# Minibinder design against a Corynebacterium DUF5655 domain-containing protein

Target sequence: MNNRDDVLEYFGARDAELALYDAFESAVLERWPDTRITVHRTQVSFYNRYLFAVASLPYRRMNGWPEHCLVITFGVTDQLTSPRIAVATEPYPRRWTHHVVVSRPEEIDDELMGWVGQAWTFSMEK

Starting binder sequence: GFIFFEPAFFFAAAWIMDELGFPEELYDKWYDAAEEILEIAEEELEEEEDDDDDDFTEEQYARFFSRLKRRFRKLLAKYEDENRQ

Co-folded model of the target and the binder:
Amino acid sequence: MNNRDDVLEYFGARDAELALYDAFESAVLERWPDTRITVHRTQVSFYNRYLFAVASLPYRRMNGWPEHCLVITFGVTDQLTSPRIAVATEPYPRRWTHHVVVSRPEEIDDELMGWVGQAWTFSMEK
Amino acid sequence: GFIFFEPAFFFAAAWIMDELGFPEELYDKWYDAAEEILEIAEEELEEEEDDDDDDFTEEQYARFFSRLKRRFRKLLAKYEDENRQ
């Protein structure tokens, strides 16, 4: 049994956010078909050997964020700089989480997936 | 300031488990148990939050992650004790 029912429960009636999630999930599985996806209470987590990416509904919408959006989070060893990265934190030395707000499916693009790919590679090879 | 994001906690948990030497084959086994640790740590951070100030200082985050690391260290020690024959 796949986790589709859990995904639908997580998103509930949030059809716009679910469509963003489905675009992201498809982009991940096209590139890394063996990805394990786990639905937690507050997020959907993506693993190879370790956690490399997260898709989540915003915990607290920041000023200027779209009403209907999805947050893509990934972790790498360096801080990336881009206007698309809404938040970056360093919870451990040389371990940076980056949080990208997407509001349209076309924002799930090669740039975003390139960043996610860096996180995937870091997670697989550490 | 930093606004709290739950995915950062899950990444912190994953990185702490890696730093502390949790075996890779146990990562998924212990991850569900680690959710309780994360919920406790999240509640402690929210108790420090001021409604007029949503931002946390670097010192508050350092204390938060230090406490989180301590909880995971206890979890690993418990696992090692249970598997000592």
């Amino acid at each position: 049994m796949n986790n589709r029912d859990d995904v639908l429960e997580y998103f509930g009636a949030r059809d716009a956010e679910l469509a963003l999630y489905d675009a992201f999930e498809s982009a991940v599985l096209e590139r890394w078909p063996d990805t394990r996806i786990t639905v937690h209470r507050t997020q959907v987590s993506f693993y190879n050997r370790y956690l490399f990416a997260v898709a989540s509904l915003p915990y607290r919408r920041m000023n200027g964020w779209p009403e209907h959006c999805l947050v893509i989070t990934f972790g790498v060893t360096d801080q990336l700089t881009s206007p698309r990265i809404a938040v970056a934190t360093e919870p451990y030395p040389r371990r940076w989480t980056h949080h990208v707000v997407v509001s349209r499916p076309e924002e799930i693009d090669d740039e975003l997936m390139g960043w996610v790919g860096q996180a995937w590679t870091f997670s697989m090879e550490k | 300031g930093f606004i709290f994001f739950e995915p950062a906690f899950f990444f912190a948990a994953a990185w702490i488990m890696d730093e502390l030497g949790f075996p890779e084959e146990l990562y998924d086994k212990w991850y569900d148990a680690a959710e309780e640790i994360l919920e406790i740590a999240e509640e402690e951070l929210e108790e420090e939050e001021d409604d007029d100030d949503d931002d946390f200082t670097e010192e508050q985050y350092a204390r938060f992650f230090s406490r989180l690391k301590r909880r995971f260290r206890k979890l690993l020690a418990k696992y090692e004790d249970e598997n000592r024959q």

All structures and changes in binding described here are computed predictions, not measurements.

1. In the p.Glu6Ser, p.Glu19Gln variant, the binder's predicted hold on the target is weaker than that of the starting design, the first template. In the template's helix 1, Glu6 lies against target Thr42 and Tyr59, while Glu19 touches and hydrogen-bonds to target Tyr92. The candidate has no reliable pose, so either the shorter serine or the uncharged glutamine could be responsible.

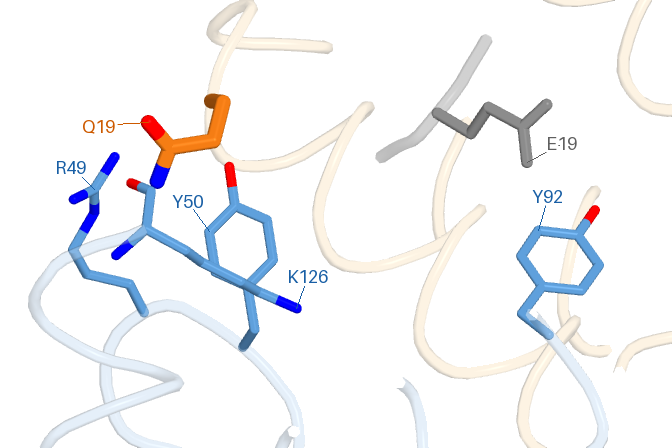
Binder p.Glu19Gln, overlaid on the earlier design's pose near target Tyr50 and Tyr92, with the old side chain gray, the new one orange and target residues blue. In every panel, a dashed line is a polar contact in that particular model; the discussion ignores those that don't recur across predictions.

2. In our computational screen, p.Phe2Lys with p.Asp28Glu leaves predicted binding about unchanged. Binder position 2, in the opening loop, makes no lasting contact with either side chain. In helix 2, Glu28 keeps the salt bridge that Asp28 makes with target Arg36, suggesting that this pairing tolerates an extra methylene.

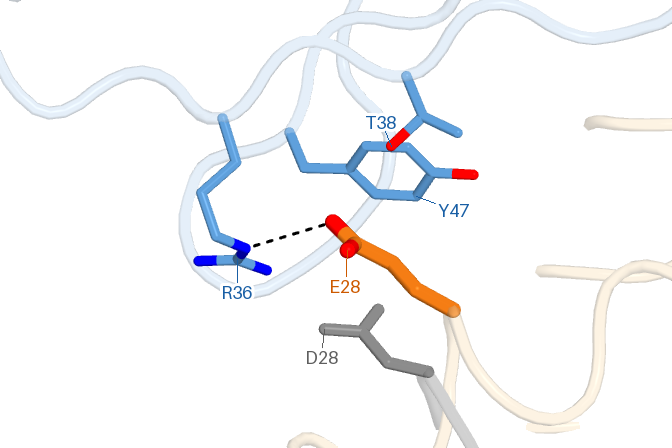
Binder p.Asp28Glu beside target Arg36, Thr38 and Tyr47.

3. If the binder is given p.Phe5Trp, p.Phe10Ser and p.Tyr31Ile, it is expected to bind much as before. Trp5 loses the loop phenylalanine's contacts with target Trp65, Val87 and His99. Ser10 trades packing against target His40 and Gln43 for a hydrogen bond to Gln43, and Ile31 touches target Tyr47 instead of His40. These original aromatics appear replaceable, although gains and losses may cancel.

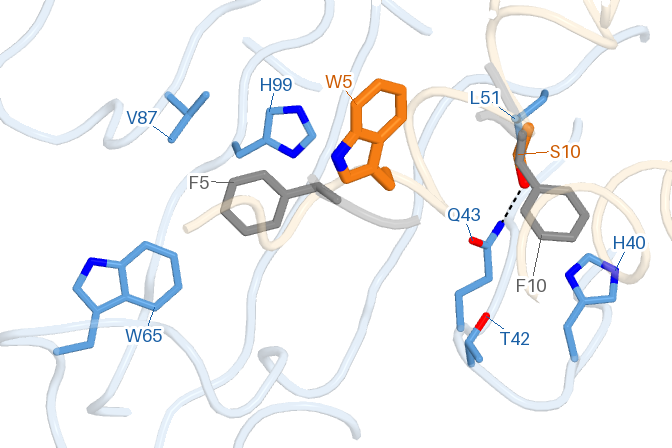
Binder p.Phe5Trp and p.Phe10Ser with target His40, Gln43, Trp65, Val87 and His99.

4. Combining p.Phe10Arg, p.Phe11Gln and p.Trp15Leu greatly weakens predicted binding. In the template, Phe11 rests on target Leu51, Phe52, Ala53, Thr73, Phe74, Gly75 and Thr97, mostly strand residues. One helical turn along, Trp15 covers target Gly75, Pro91, Tyr92, Arg95 and Thr97. No dependable pose remains. Stripping broad rings from this surface is a plausible cause, but Arg10 may contribute too.

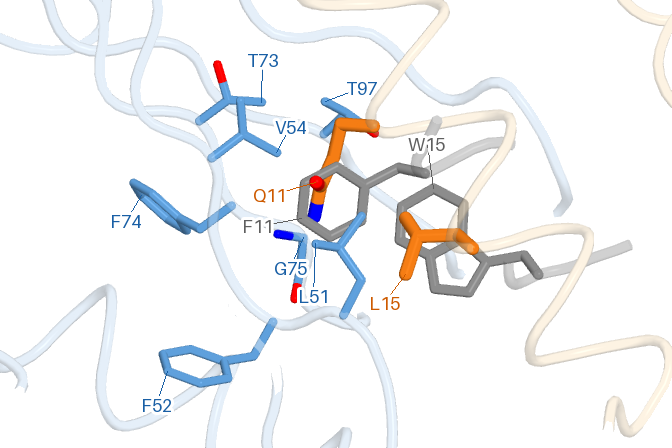
Binder p.Phe11Gln and p.Trp15Leu with target Leu51, Phe52, Thr73, Phe74, Gly75 and Thr97.

5. In the p.Phe5Tyr, p.Phe10Lys, p.Glu46Leu variant, the modelled hold is essentially unchanged. Tyr5 keeps the ring contacts with target Trp65, Val87 and His99, while Lys10 reaches target Gln43 but not His40. Leu46, in helix 2, cannot make the glutamate's hydrogen bond to target Tyr59, which therefore seems dispensable.

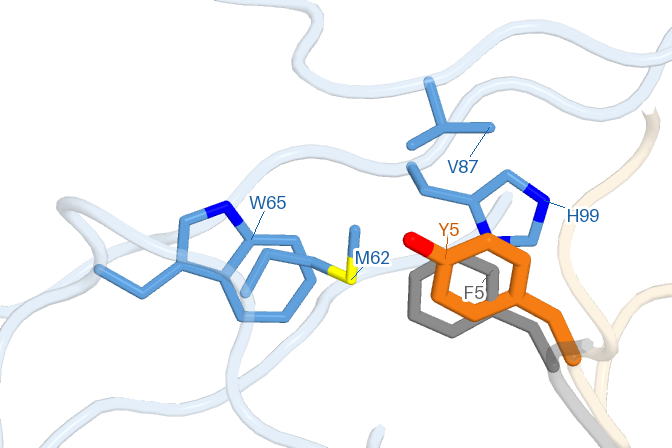
Binder p.Phe5Tyr among target Met62, Trp65, Val87 and His99.

6. Our screen predicts that p.Glu39Gln with p.Phe65Trp makes little difference to binding. Binder Glu39 only grazes target Arg41, and Gln39 has no stable partner. In helix 3, Trp65 lies against target Pro91 just as Phe65 does, so the larger ring finds nothing new.

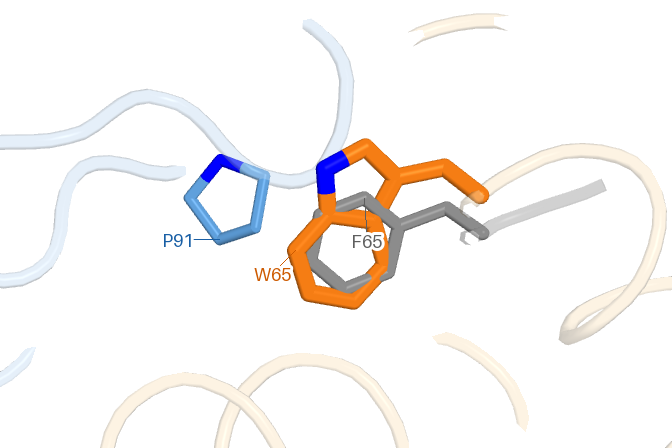
Binder p.Phe65Trp next to target Pro91.

7. Given p.Phe11Asn and p.Ile16Ala, the binder is predicted to bind worse. A small amide replaces the ring on the target's strands, and a methyl replaces the isoleucine touching target Tyr92. The pose becomes uncertain. Lost nonpolar packing could explain this, though the two mutations cannot be separated.

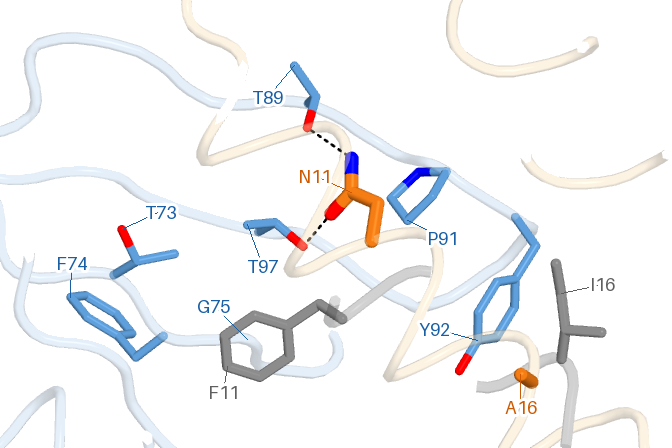
Binder p.Phe11Asn and p.Ile16Ala near target Thr73, Phe74, Gly75, Tyr92 and Thr97.

8. Together, p.Pro7Ala, p.Asp18Arg and p.Glu43Asp improve predicted binding, and this candidate becomes the template. Ala7 preserves the proline's contacts with target Val54 and Thr73. Asp18 merely brushes target Tyr50 and Lys126, whereas the longer Arg18 lies along Tyr50 and hydrogen-bonds to the backbone of target Glu125. Binder position 43 has no steady contact either way. Arginine's reach is an attractive explanation, but its effect is not isolated.

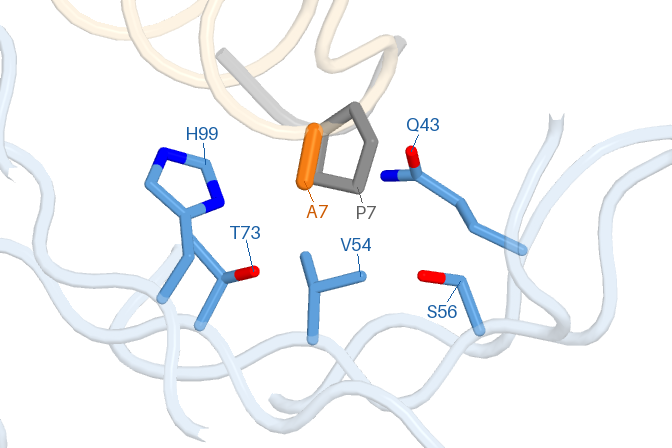
Binder p.Pro7Ala facing target Val54, Thr73 and His99.

9. In the p.Arg18Trp, p.Glu35Lys, p.Asp53Trp variant, the computed hold is far weaker. Trp18 removes the guanidinium group that bonds to the target backbone. Lys35 puts a positive charge where the template's glutamate forms a salt bridge with target Arg41, while the binder's loop residue Asp53 has no regular contact to lose. Bulk at 18 or repulsion at 35 may be responsible, but no trustworthy pose is available to check.

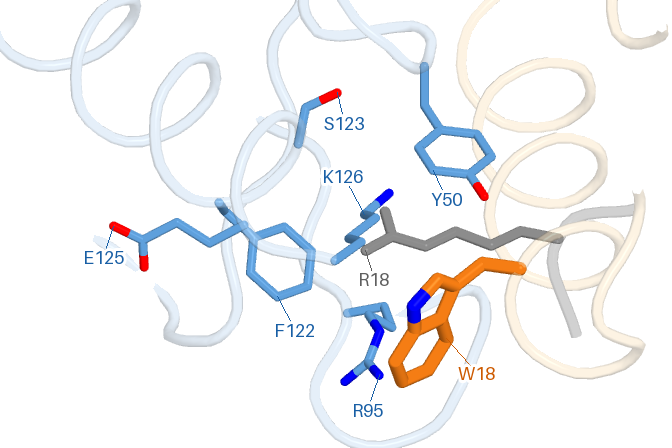
Binder p.Arg18Trp near target Tyr50, Phe122, Glu125 and Lys126.

10. In our computational screen, p.Tyr31Glu, p.Ala34Val and p.Asp53Asn leave predicted binding roughly level with the template. Tyr31 touches target His40 and hydrogen-bonds to target Gln43, whereas Glu31 both touches and bonds to His40, perhaps an even trade. Binder positions 34 and 53 stay out of steady contact. The template keeps Tyr31.

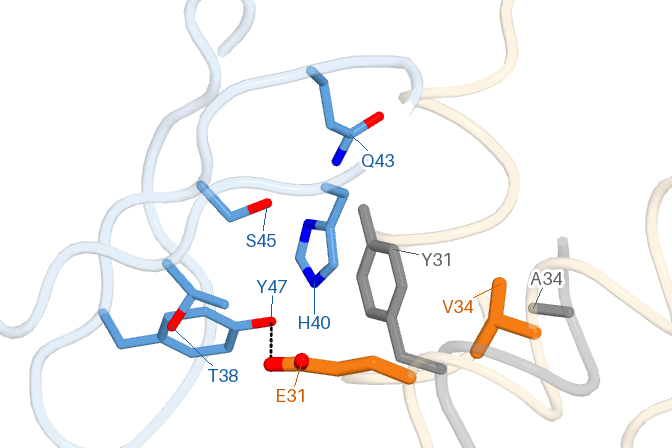
Binder p.Tyr31Glu and p.Ala34Val near target His40, Gln43 and Tyr47.

11. If the binder receives p.Ile3Trp, p.Glu6Lys and p.Phe11Gln, it is expected to bind less well. In the template, Ile3 touches target Met62, Glu6 touches target Thr42, and Phe11 sits on the strands. The candidate's placement is unreliable. As in candidates 4 and 7, a polar residue at 11 accompanies the decline, pointing to a need for the ring without proving it.

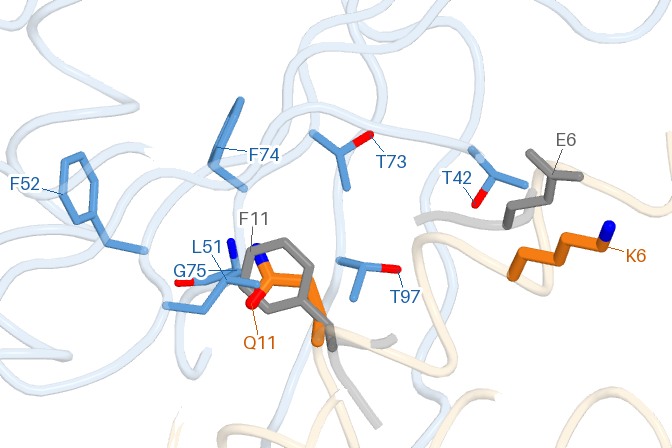
Binder p.Phe11Gln and p.Glu6Lys with target Thr42, Leu51, Phe52, Thr73 and Phe74.

12. The pair p.Ala8Asp and p.Ile16Leu improves computed binding and is adopted into the template. In helix 1, Ala8 scarcely reaches target Thr89, Thr97 and His99. Asp8 hydrogen-bonds to each and also touches target Pro91, while Leu16 maintains the contact with target Tyr92. A short carboxylate suits this cluster of hydroxyl and imidazole groups and probably supplies the gain, although the mutations are not tested apart. Binder Tyr61 also gains a bond to the Pro91 backbone, and Glu35 loses its salt bridge.

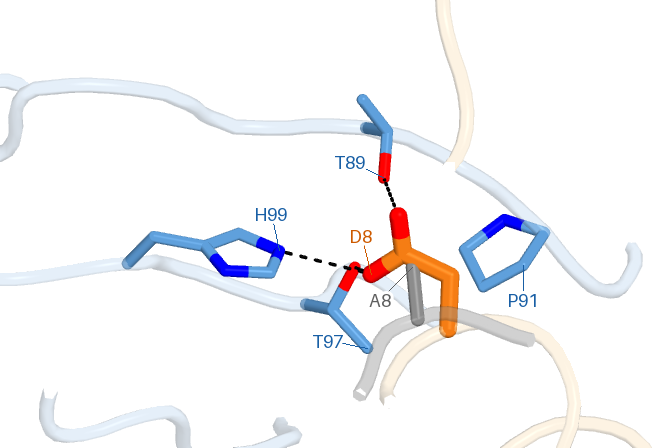
Binder p.Ala8Asp among target Thr89, Pro91, Thr97 and His99.

13. In the p.Ala7Ser, p.Arg18Asn variant, the predicted hold is about the same. Ser7 retains target Val54 but loses Thr73. Asn18 gives up arginine's bonds to the backbone of target Phe122 and Glu125, instead hydrogen-bonding to Tyr50 and touching Lys126. Position 18 thus seems not to require a positive charge.

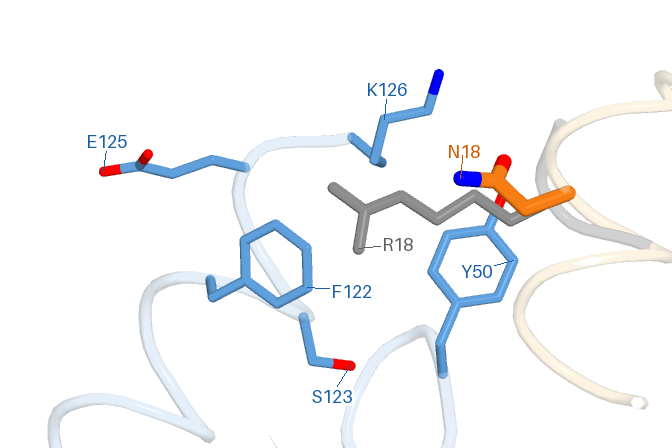
Binder p.Arg18Asn near target Tyr50, Phe122, Glu125 and Lys126.

14. Our screen predicts that p.Phe5Ser with p.Tyr31Glu strengthens binding, making this the new template. Ser5 keeps contact with target Tyr59 but releases Met62, Val87 and His99, and binder Phe2 gains contact with target Glu90. Position 31 leaves target His40, with the glutamate forming a salt bridge to Arg36 and a hydrogen bond to Tyr47. These partners suit an acid, yet Glu31 brings no net gain in candidate 10, where it faces His40. The benefit may depend on Ser5 or the mutations adopted in between.

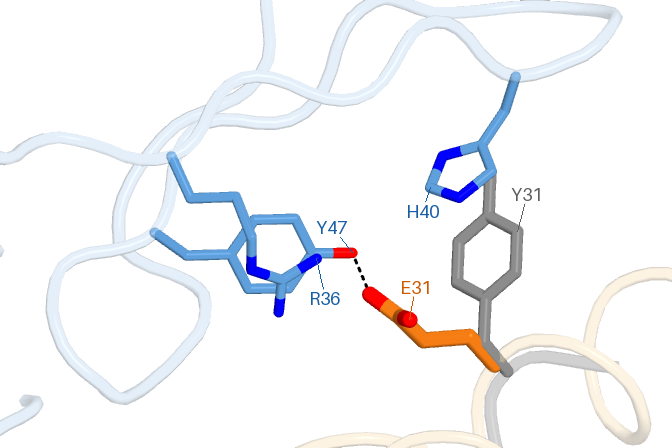
Binder p.Tyr31Glu with target Arg36, His40 and Tyr47.

15. Given p.Ile3Leu, p.Glu19Asp and p.Glu42Val, the binder is predicted to bind worse. Position 3 remains marginal, and the shorter Asp19 still touches and bonds to target Tyr92. Val42 forfeits a salt bridge from helix 2 to target Arg41, while binder Phe2 loses target Glu90 and Trp96. These losses may matter more than the shortening at 19.

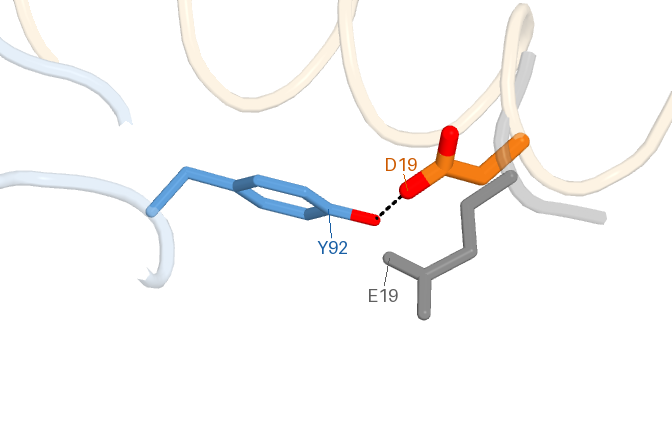
Binder p.Glu19Asp beside target Tyr92.

16. Introducing p.Phe10Tyr, p.Ala14Ser and p.Asp54Leu has little effect on predicted binding. Tyr10 still meets target His40 and Gln43, and Ser14 still meets target Leu51, so the added hydroxyls seem tolerated. Leu54 drops the binder loop's contact with target Tyr59 at no evident cost.

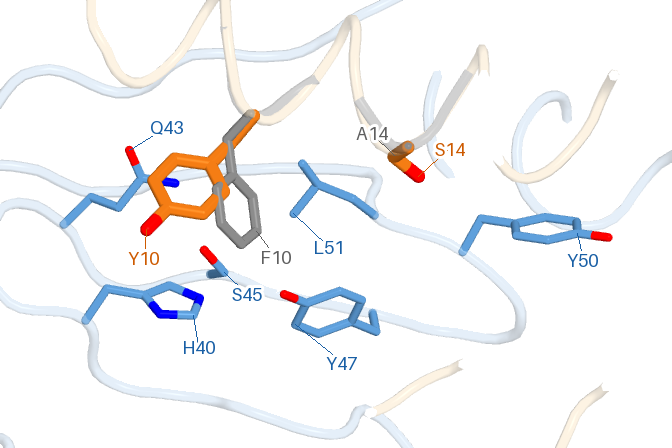
Binder p.Phe10Tyr and p.Ala14Ser near target His40, Gln43 and Leu51.

The best design overall is candidate 14, with a confidently modelled interface and far better predicted binding than the start. It carries p.Phe5Ser, p.Pro7Ala, p.Ala8Asp, p.Ile16Leu, p.Asp18Arg, p.Tyr31Glu and p.Glu43Asp.

Final binder sequence: GFIFSEADFFFAAAWLMRELGFPEELYDKWEDAAEEILEIAEDELEEEEDDDDDDFTEEQYARFFSRLKRRFRKLLAKYEDENRQ

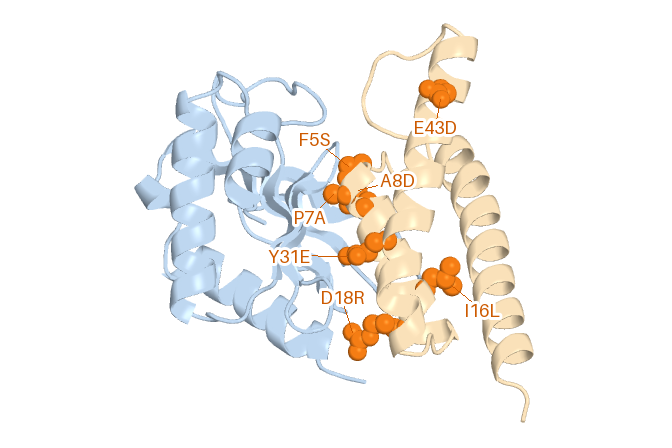
The final complex, with the target pale blue, the binder pale orange and side chains that differ from the start as orange spheres.

The predictions favor a binder whose helix 1 lays large aromatics, Phe11 and Trp15, across the target's strands and toward its Tyr92 loop. Around them, they favor a small residue at 7 against target Val54, aspartate at 8 for target Thr89, Thr97 and His99, and an aliphatic residue at 16 with glutamate at 19 for target Tyr92. Arginine or asparagine at 18 suits the region around target Tyr50. On helix 2, acids at 31, 39 and 42 pair with target Arg36 and Arg41. Binder positions 5 and 10 accept varied side chains.

The predictions argue most consistently against a polar residue at 11. They also caution against shrinking Trp15, placing tryptophan at 18, or removing or reversing negative charge near target Arg41 at positions 35 and 42, although each of these is tested only alongside other mutations.